# Mutations in a helical minibinder against a MarR family transcriptional regulator

The binder covered a largely helical surface of an actinomycete MarR family transcriptional regulator, where aromatic and aliphatic side chains lay among several arginines, beside a short loop. The 78-residue minibinder met this surface mainly through its second helix. All structures and binding effects described here were computed and would need confirmation by experiment.

Target sequence: MRSLTDTTTDQAPADPGADDDSLATQPIGYWSGVVHAAVTRHLRDAMARIDVTQPQYWVLNRVNGGPVAPSREEVVIQLTPLADGPHEIARVVDQLLHRGWLRIDAGQRLQLTDAGEAARLRLRESVTELRAVVHEGISDEEYVAALKVLRRMVANVGDNEGS

Starting binder sequence: QRRRVTGRQVRVFKSFLREFEELLERAEKVKRKRDDDGDDSDDEEEEIIFLIDFFFDIFFIFLSRFSPEQLRELLRAQ

Modelled complex:
């Protein structure tokens, strides 16, 4: 009914300007994949802005992530299953030590230097900004409702496998 | 290319899950303290959210390296 020549598009939500009925028929898997890809690209962009690779990001957060600083060996053991080869994490730790973002303390534990902490906090700031962008114009109620729908779909599929 | 899930990989994955659960409990504590106090917890809350995203990145990467058969085996272990 509404003409494509209508230039005023800031209508009430009930205006079907873009095939709401058509949207309701689209598979959830398509849109969940699109959202995941978009968010992942932005996370990767945040890493790239401060010249941080994904394995370096993992190590930075592993070193900062617990009440007790980890040893080099602990970081390598924990992250190697994620890596592309058995030596990648050890090389990444060496890169960060050389870059001056990590140091080894007297107890043989890895510590973030001031430069390493600044890099981690810069990345944290970018991720926080990404989250704010993703949620722009979305109320907490809308977000929670969307997640409840997704959780219910997961539950429904699990119940049907029992049949 | 990909191999069957090893016992070491399962143990590492479960260790990350336990840490993630502890982080979520820490997050609940911080939210209660903020509601009561409403002051210094904003940075702690932002840090916790950042760490939650870090764990999700790890879980996504970890699970993306498993075959469908390996994923079924891991989930069956509960």
């Amino acid at each position: 009914m509404r003409s494509l020549t209508d230039t005023t598009t800031d209508q009430a939500p009930a205006d079907p300007g873009a095939d709401d009925d058509s949207l309701a028929t689209q598979p959830i898997g398509y849109w969940s994949g699109v959202v995941h890809a978009a968010v992942t690209r932005h996370l990767r962009d945040a890493m790239a802005r401060i010249d941080v690779t994904q394995p370096q990001y993992w190590v930075l957060n592993r070193v900062n992530g617990g009440p007790v600083a980890p040893s080099r060996e602990e970081v390598v053991i924990q992250l190697t299953p994620l890596a592309d080869g058995p030596h990648e994490i050890a090389r990444v730790v060496d890169q960060l030590l050389h870059r001056g973002w990590l140091r080894i303390d007297a107890g043989q534990r890895l510590q973030l230097t001031d430069a390493g902490e600044a890099a981690r906090l810069r990345l944290r700031e970018s991720v926080t900004e990404l989250r704010a962008v993703v949620h722009e114009g979305i109320s907490d109620e809308e977000y929670v409702a969307a997640l409840k729908v997704l959780r219910r779909m997961v539950a429904n599929v699990g119940d049907n496998e029992g049949s | 290319q990909r191999r069957r899930v090893t016992g070491r990989q399962v143990r590492v994955f479960k260790s990350f899950l336990r840490e993630f659960e502890e982080l979520l409990e820490r997050a609940e504590k911080v939210k209660r303290k903020r509601d009561d106090d409403g002051d210094d917890s904003d940075d702690e809350e932002e840090e916790i959210i950042f760490l939650i995203d870090f764990f999700f990145d790890i879980f996504f990467i970890f699970l993306s390296r498993f075959s469908p058969e390996q994923l079924r085996e891991l989930l069956r272990a509960q």

Each round mutated the working design, the best binder up to that point. Mutations were carried forward only where stated.

## Round 1: Asp53Val and Arg65Ile

Binder Asp53 grazed target Tyr57 and Val127. Binder Arg65 lay against target Leu82, hydrogen-bonded to its backbone and formed a salt bridge with Asp84. The Asp53Val/Arg65Ile variant was predicted to be a worse binder than the working design. It could not be placed reliably, possibly because the polar links to the loop were gone, although neither mutation was tested alone.

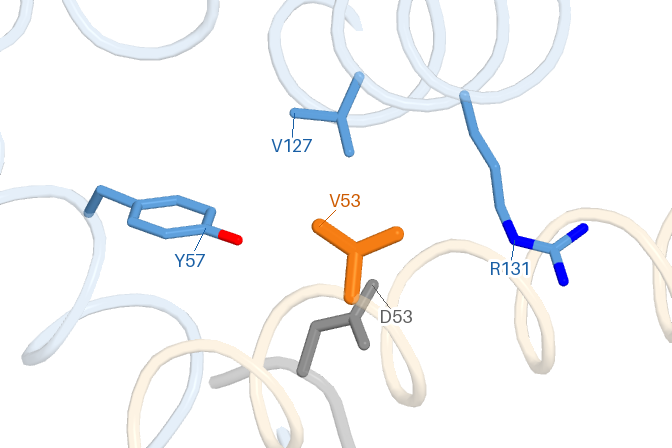
Asp53Val (old side chain gray, new orange) with target Tyr57, Val127 and Arg131 (blue). Only one of the repeated predictions is pictured each time, with dashes for its possible hydrogen bonds; some don't hold up in repeat predictions, and the text doesn't count them.

## Round 2: Glu47Gln and Phe50Leu

Binder Glu47 formed salt bridges with target Arg120 and Arg124 and a hydrogen bond with Asn64. Binder Phe50 sat among target Tyr57, Asn61, Leu123, Arg124 and Val127. Glu47Gln with Phe50Leu probably left the modelled binder holding the target far less tightly. No dependable pose emerged, and losing the charge, the ring or both could have been responsible.

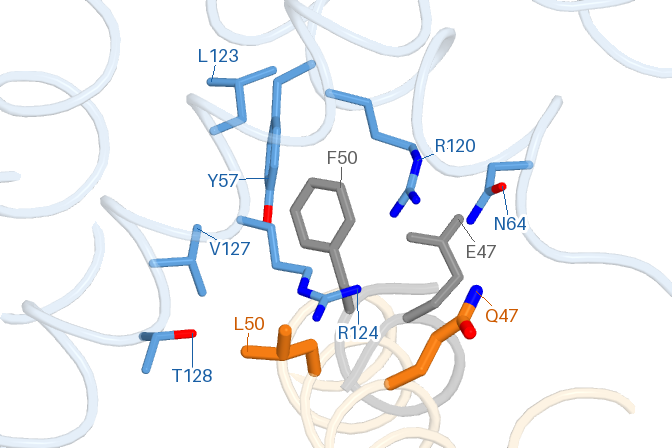
Glu47Gln and Phe50Leu with target Tyr57, Asn64, Arg120, Leu123, Arg124 and Val127.

## Round 3: Glu47Val

Glu47Val alone replaced the binder acid paired with target Arg120 and Arg124. Predicted affinity turned out much lower. The new contacts were uncertain, but a short hydrocarbon presumably could not replace the salt bridges.

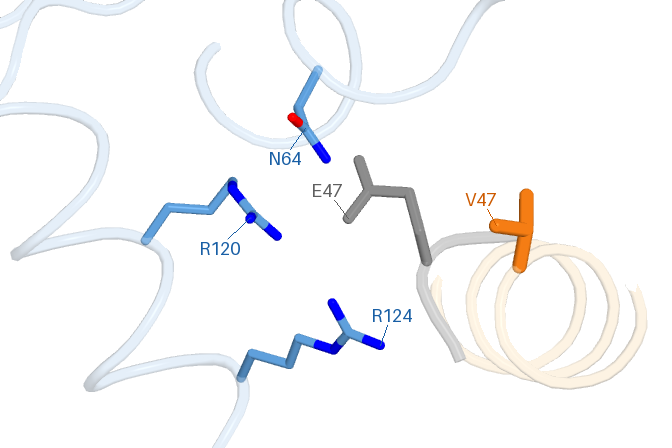
Glu47Val with target Asn64, Arg120 and Arg124.

## Round 4: Glu19Leu and Arg65Tyr

Glu19Leu removed the first-helix acid paired with target Arg62, while Arg65Tyr replaced the binder's link to target Leu82 and Asp84. In the calculations, the pair appeared to compromise binding severely. The binder's position was unresolved. Each mutation removed a salt bridge, so either may have contributed.

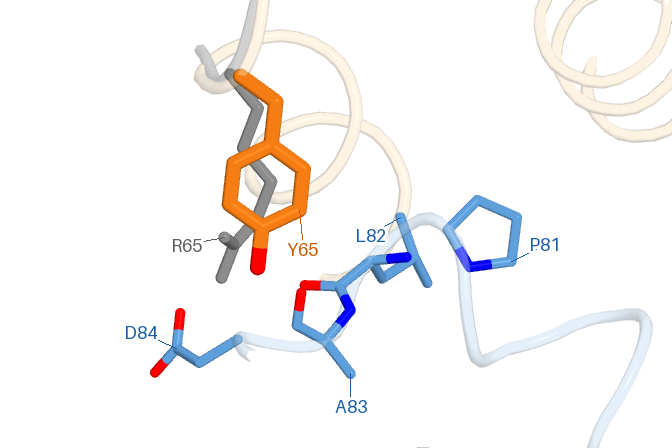
Arg65Tyr, overlaid on the earlier design's pose, with target Pro81, Leu82, Ala83 and Asp84.

## Round 5: Glu47Ser

Glu47Ser put a small hydroxyl where the binder's carboxylate had engaged target Asn64, Arg120 and Arg124. In this model, it appeared to leave the binder far worse at binding. No trustworthy complex was obtained, and polarity without glutamate's reach and charge seemed insufficient.

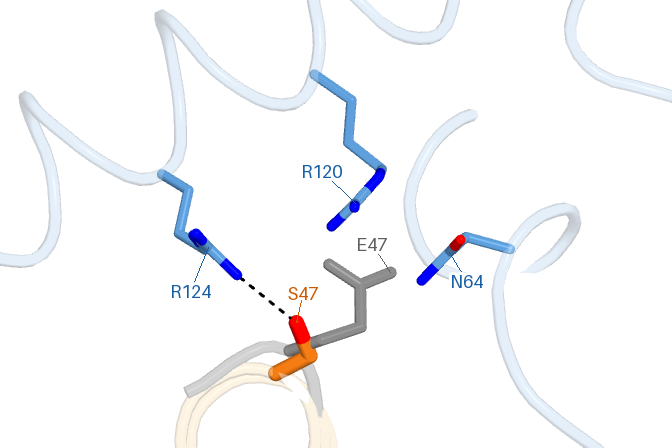
Glu47Ser with target Asn64, Arg120 and Arg124.

## Round 6: Phe50Gly

Phe50Gly deleted the binder ring lodged between target Tyr57 and the helix bearing Leu123 and Val127. The variant was computed to be a much poorer binder than the working design. Its placement was uncertain; glycine probably left the site empty and may also have destabilized the binder's helix.

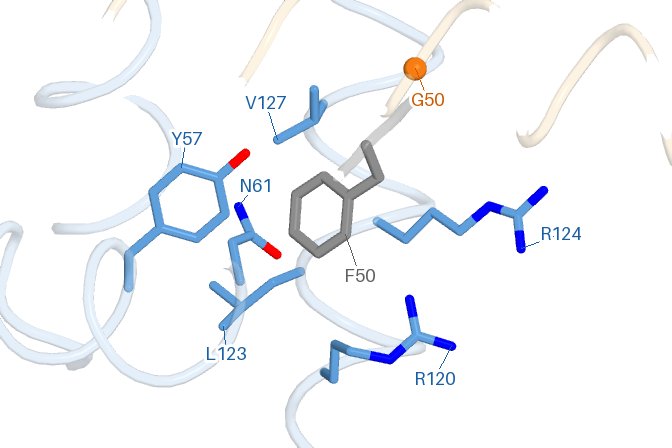
Phe50Gly with target Tyr57, Asn61, Arg120, Leu123, Arg124 and Val127.

## Round 7: Phe60Ser

Binder Phe60 rested against target His36. Phe60Ser was predicted to leave the binder attached far less tightly. Contacts could not be assigned, but serine may have been too short to engage the histidine.

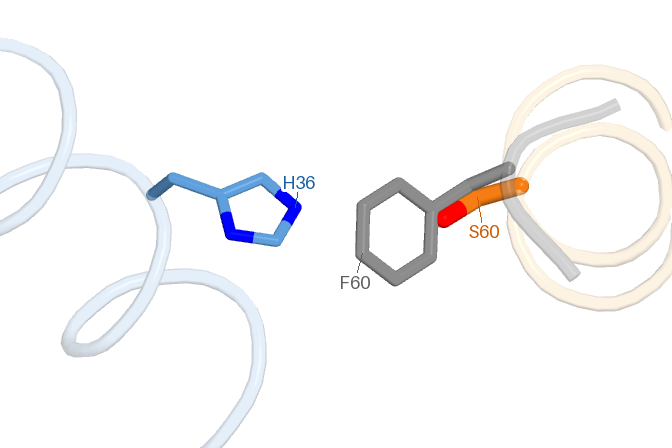
Phe60Ser, overlaid on the earlier design's pose, with target His36.

## Round 8: Val12Leu and Glu47Tyr

Val12Leu enlarged a first-helix residue touching target Gln78, and Glu47Tyr replaced the acid facing target Arg120 and Arg124. Computed affinity fell sharply, and no reliable pose was found. Losing the acid could have sufficed, judging by earlier rounds, so the effect of Val12Leu remained unknown.

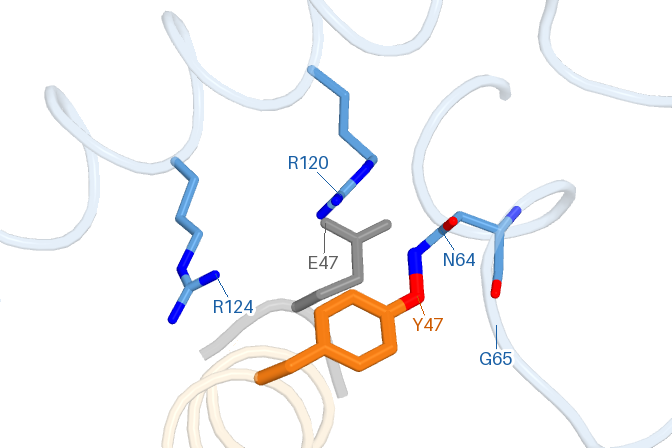
Glu47Tyr with target Asn64, Gly65, Arg120 and Arg124.

## Round 9: Asp57Glu

Binder Asp57 hydrogen-bonded to target Gln54 and Trp58, and Asp57Glu lengthened it by one methylene. According to the calculations, this greatly impaired binding. The geometry was undetermined, but because the charge was conserved, the result suggested that the carboxylate needed precise positioning.

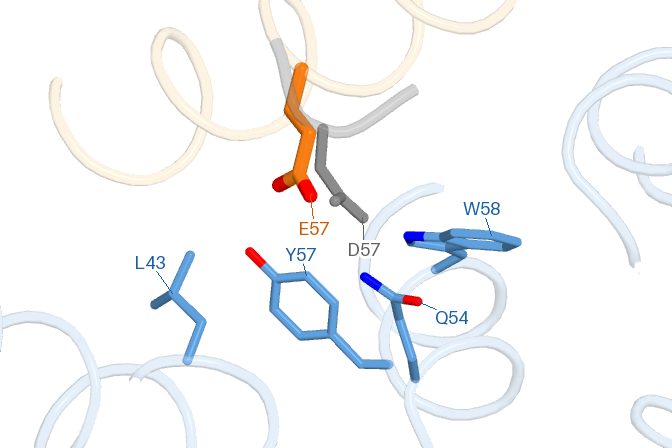
Asp57Glu with target Leu43, Gln54, Tyr57 and Trp58.

## Round 10: Phe54Ser and Arg65Asn

Binder Phe54 pressed against target Tyr57, Trp58 and Asn61, while binder Arg65 engaged target Leu82 and Asp84. In the model, Phe54Ser with Arg65Asn appeared to make the design much worse at binding. No clear arrangement emerged; lost aromatic packing and a lost salt bridge were both plausible causes.

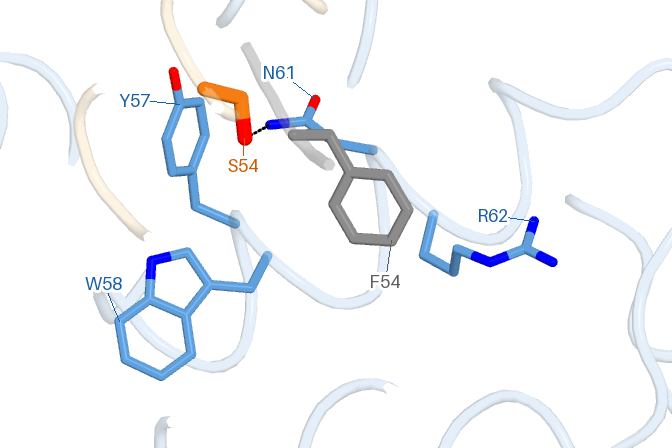
Phe54Ser with target Tyr57, Trp58, Asn61 and Arg62.

## Round 11: Phe50Tyr and Phe60Asn

Phe50Tyr added a hydroxyl to the binder ring beside target Tyr57 and Asn61, and Phe60Asn exchanged the ring on target His36 for an amide. The variant was predicted to be a better binder than the working design, and both mutations were kept.

Binder Tyr50 preserved the earlier packing, reached target Arg120 and hydrogen-bonded to Asn61. Binder Asn60 both touched and hydrogen-bonded to target His36, which the shorter serine had perhaps been unable to do. Either new bond might have helped, but this round did not separate them.

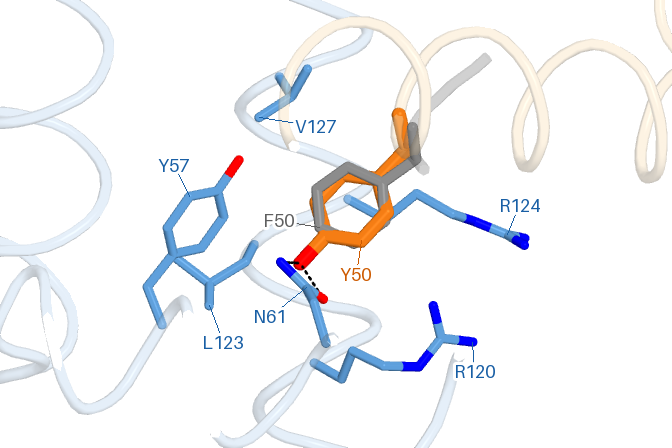
Phe50Tyr with target Tyr57, Asn61, Arg120, Leu123, Arg124 and Val127.

## Round 12: Phe54Ala

Phe54Ala trimmed the binder side chain covering target Tyr57, Trp58 and Asn61 to a methyl group. Binding was expected from the model to be far looser. The complex was poorly defined, and since alanine suits helices, missing packing was the likelier cause than a disturbed fold.

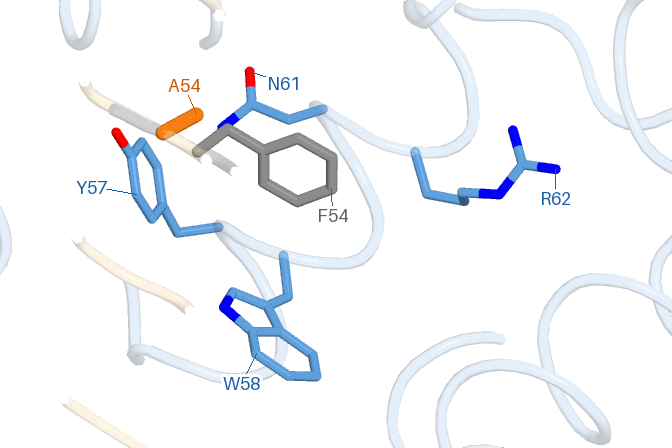
Phe54Ala with target Tyr57, Trp58, Asn61 and Arg62.

## Round 13: Phe54Asn

Phe54Asn substituted an amide for the same ring over target Tyr57 and Trp58. Modelled affinity came out much lower. No pose was convincing, and a small polar group probably matched this aromatic patch poorly.

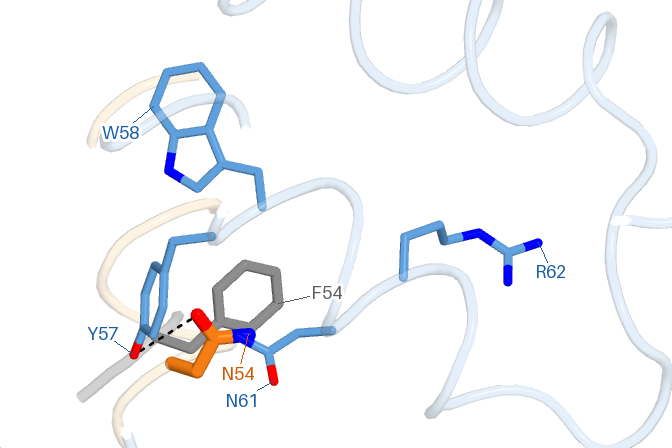
Phe54Asn with target Tyr57, Trp58, Asn61 and Arg62.

## Round 14: Phe62Tyr

Binder Phe62 lay on Pro81 and Leu82 of the target loop. In the calculations, Phe62Tyr appeared to boost binding, and it was carried forward.

The tyrosine touched target Leu82 but not Pro81, which also lost contact with binder Val12. Elsewhere, binder Lys31 gained a salt bridge with target Glu141, and binder Phe54 reached target Arg62. The hydroxyl had no evident partner, so local contacts did not explain the gain; a small shift of the binder may have contributed.

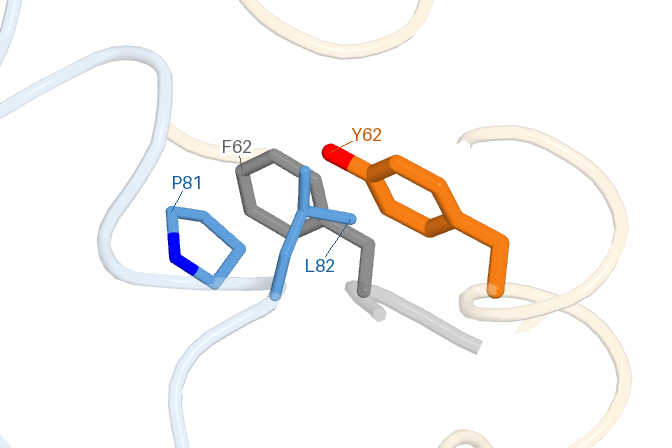
Phe62Tyr with target Pro81 and Leu82.

## Round 15: Ile61Thr

Binder Ile61 contacted target Trp58 and Leu82. In this model, Ile61Thr appeared to leave the binder better at binding, and it joined the working design.

Threonine kept both contacts, while binder Tyr50 regained contact with target Arg120 and binder Ile58 met target Trp58. The binder lost its Lys31 salt bridge, along with contacts from Phe56 to target Leu147 and from Arg72 to target Gly158. The smaller branched side chain may have let the middle of the helix settle closer.

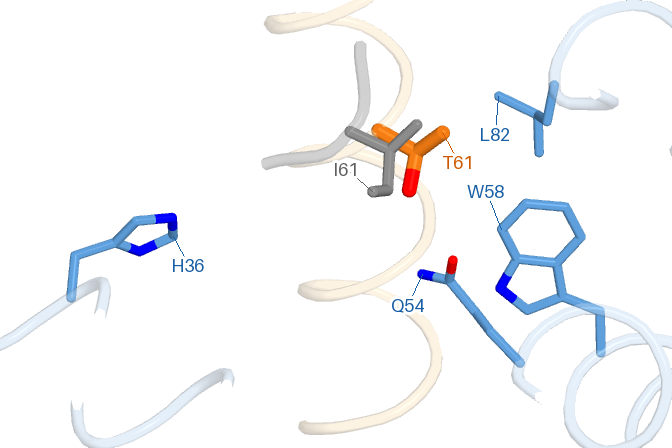
Ile61Thr with target His36, Gln54, Trp58 and Leu82.

## Round 16: Phe54Asn

Phe54Asn was repeated in the updated binder, where Phe54 covered target Tyr57, Trp58 and Asn61 and hydrogen-bonded through its backbone to that tyrosine. The variant was predicted to be a far worse binder than the working design.

Asn54 kept that bond and added another to the backbone of target Tyr57, but no longer touched Trp58. Binder Arg8, Val12 and Phe16 parted from target Ile77, Gln78 and Arg62, respectively, while binder Tyr62 reached target Pro81. The extra hydrogen bond apparently could not compensate for the lost packing.

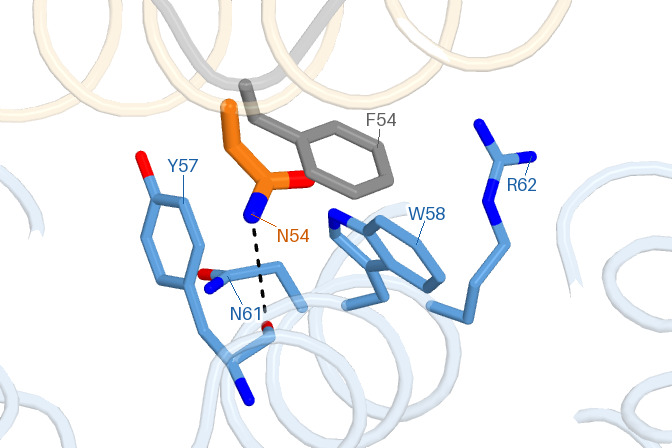
Phe54Asn with target Tyr57, Trp58, Asn61 and Arg62.

## Round 17: Tyr50Phe

Tyr50Phe removed the binder hydroxyl bonded to target Asn61. It probably left the modelled binder holding on about as tightly, and the working design retained tyrosine.

Phenylalanine still contacted target Tyr57, Leu123, Arg124 and Val127, but not Asn61 or Arg120, and binder Asp53 drew away from target Val127. The ring thus seemed to matter more than the hydroxyl. This pointed to Phe60Asn as the source of the gain in round 11, although the background had since changed.

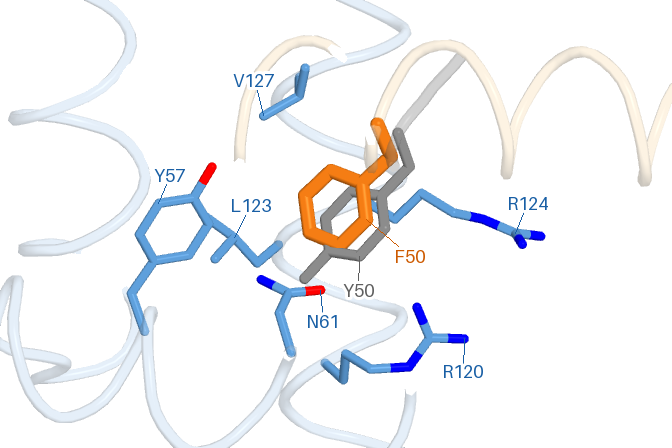
Tyr50Phe with target Tyr57, Asn61, Arg120, Leu123, Arg124 and Val127.

## The final design and the target's preferences

The best design overall combined Phe50Tyr, Phe60Asn, Ile61Thr and Phe62Tyr. It was predicted to bind far better than the starting design, with a confidently modelled interface.

Final binder sequence: QRRRVTGRQVRVFKSFLREFEELLERAEKVKRKRDDDGDDSDDEEEEIIYLIDFFFDIFNTYLSRFSPEQLRELLRAQ

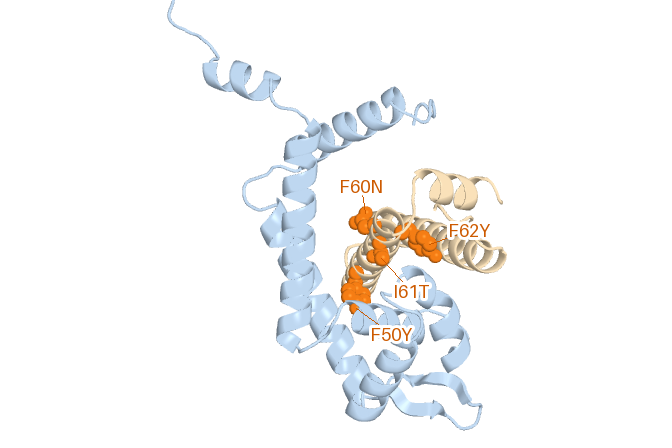
The final complex, with the target pale blue, the binder pale orange and side chains differing from the start as orange spheres.

The predictions favored an aromatic core on the binder's second helix: phenylalanine or tyrosine at position 50 against target Tyr57, Leu123 and Val127, and phenylalanine at 54 over target Tyr57 and Trp58. Around it, they favored binder Glu47 facing target Arg120 and Arg124, and the short binder Asp57, which finally engaged target Arg44 as well as Gln54 and Trp58. Binder Arg65 opposite target Asp84 and binder Glu19 opposite target Arg62 seemed worth keeping, although neither was mutated alone.

Further along the helix, the predictions preferred moderately polar binder residues that preserved contact: Asn60 at target His36, Thr61 at target Trp58 and Leu82, and Tyr62 at that same leucine. They argued against removing the binder's rings at 50 or 54, neutralizing 47, lengthening 57 or shrinking 60 to serine.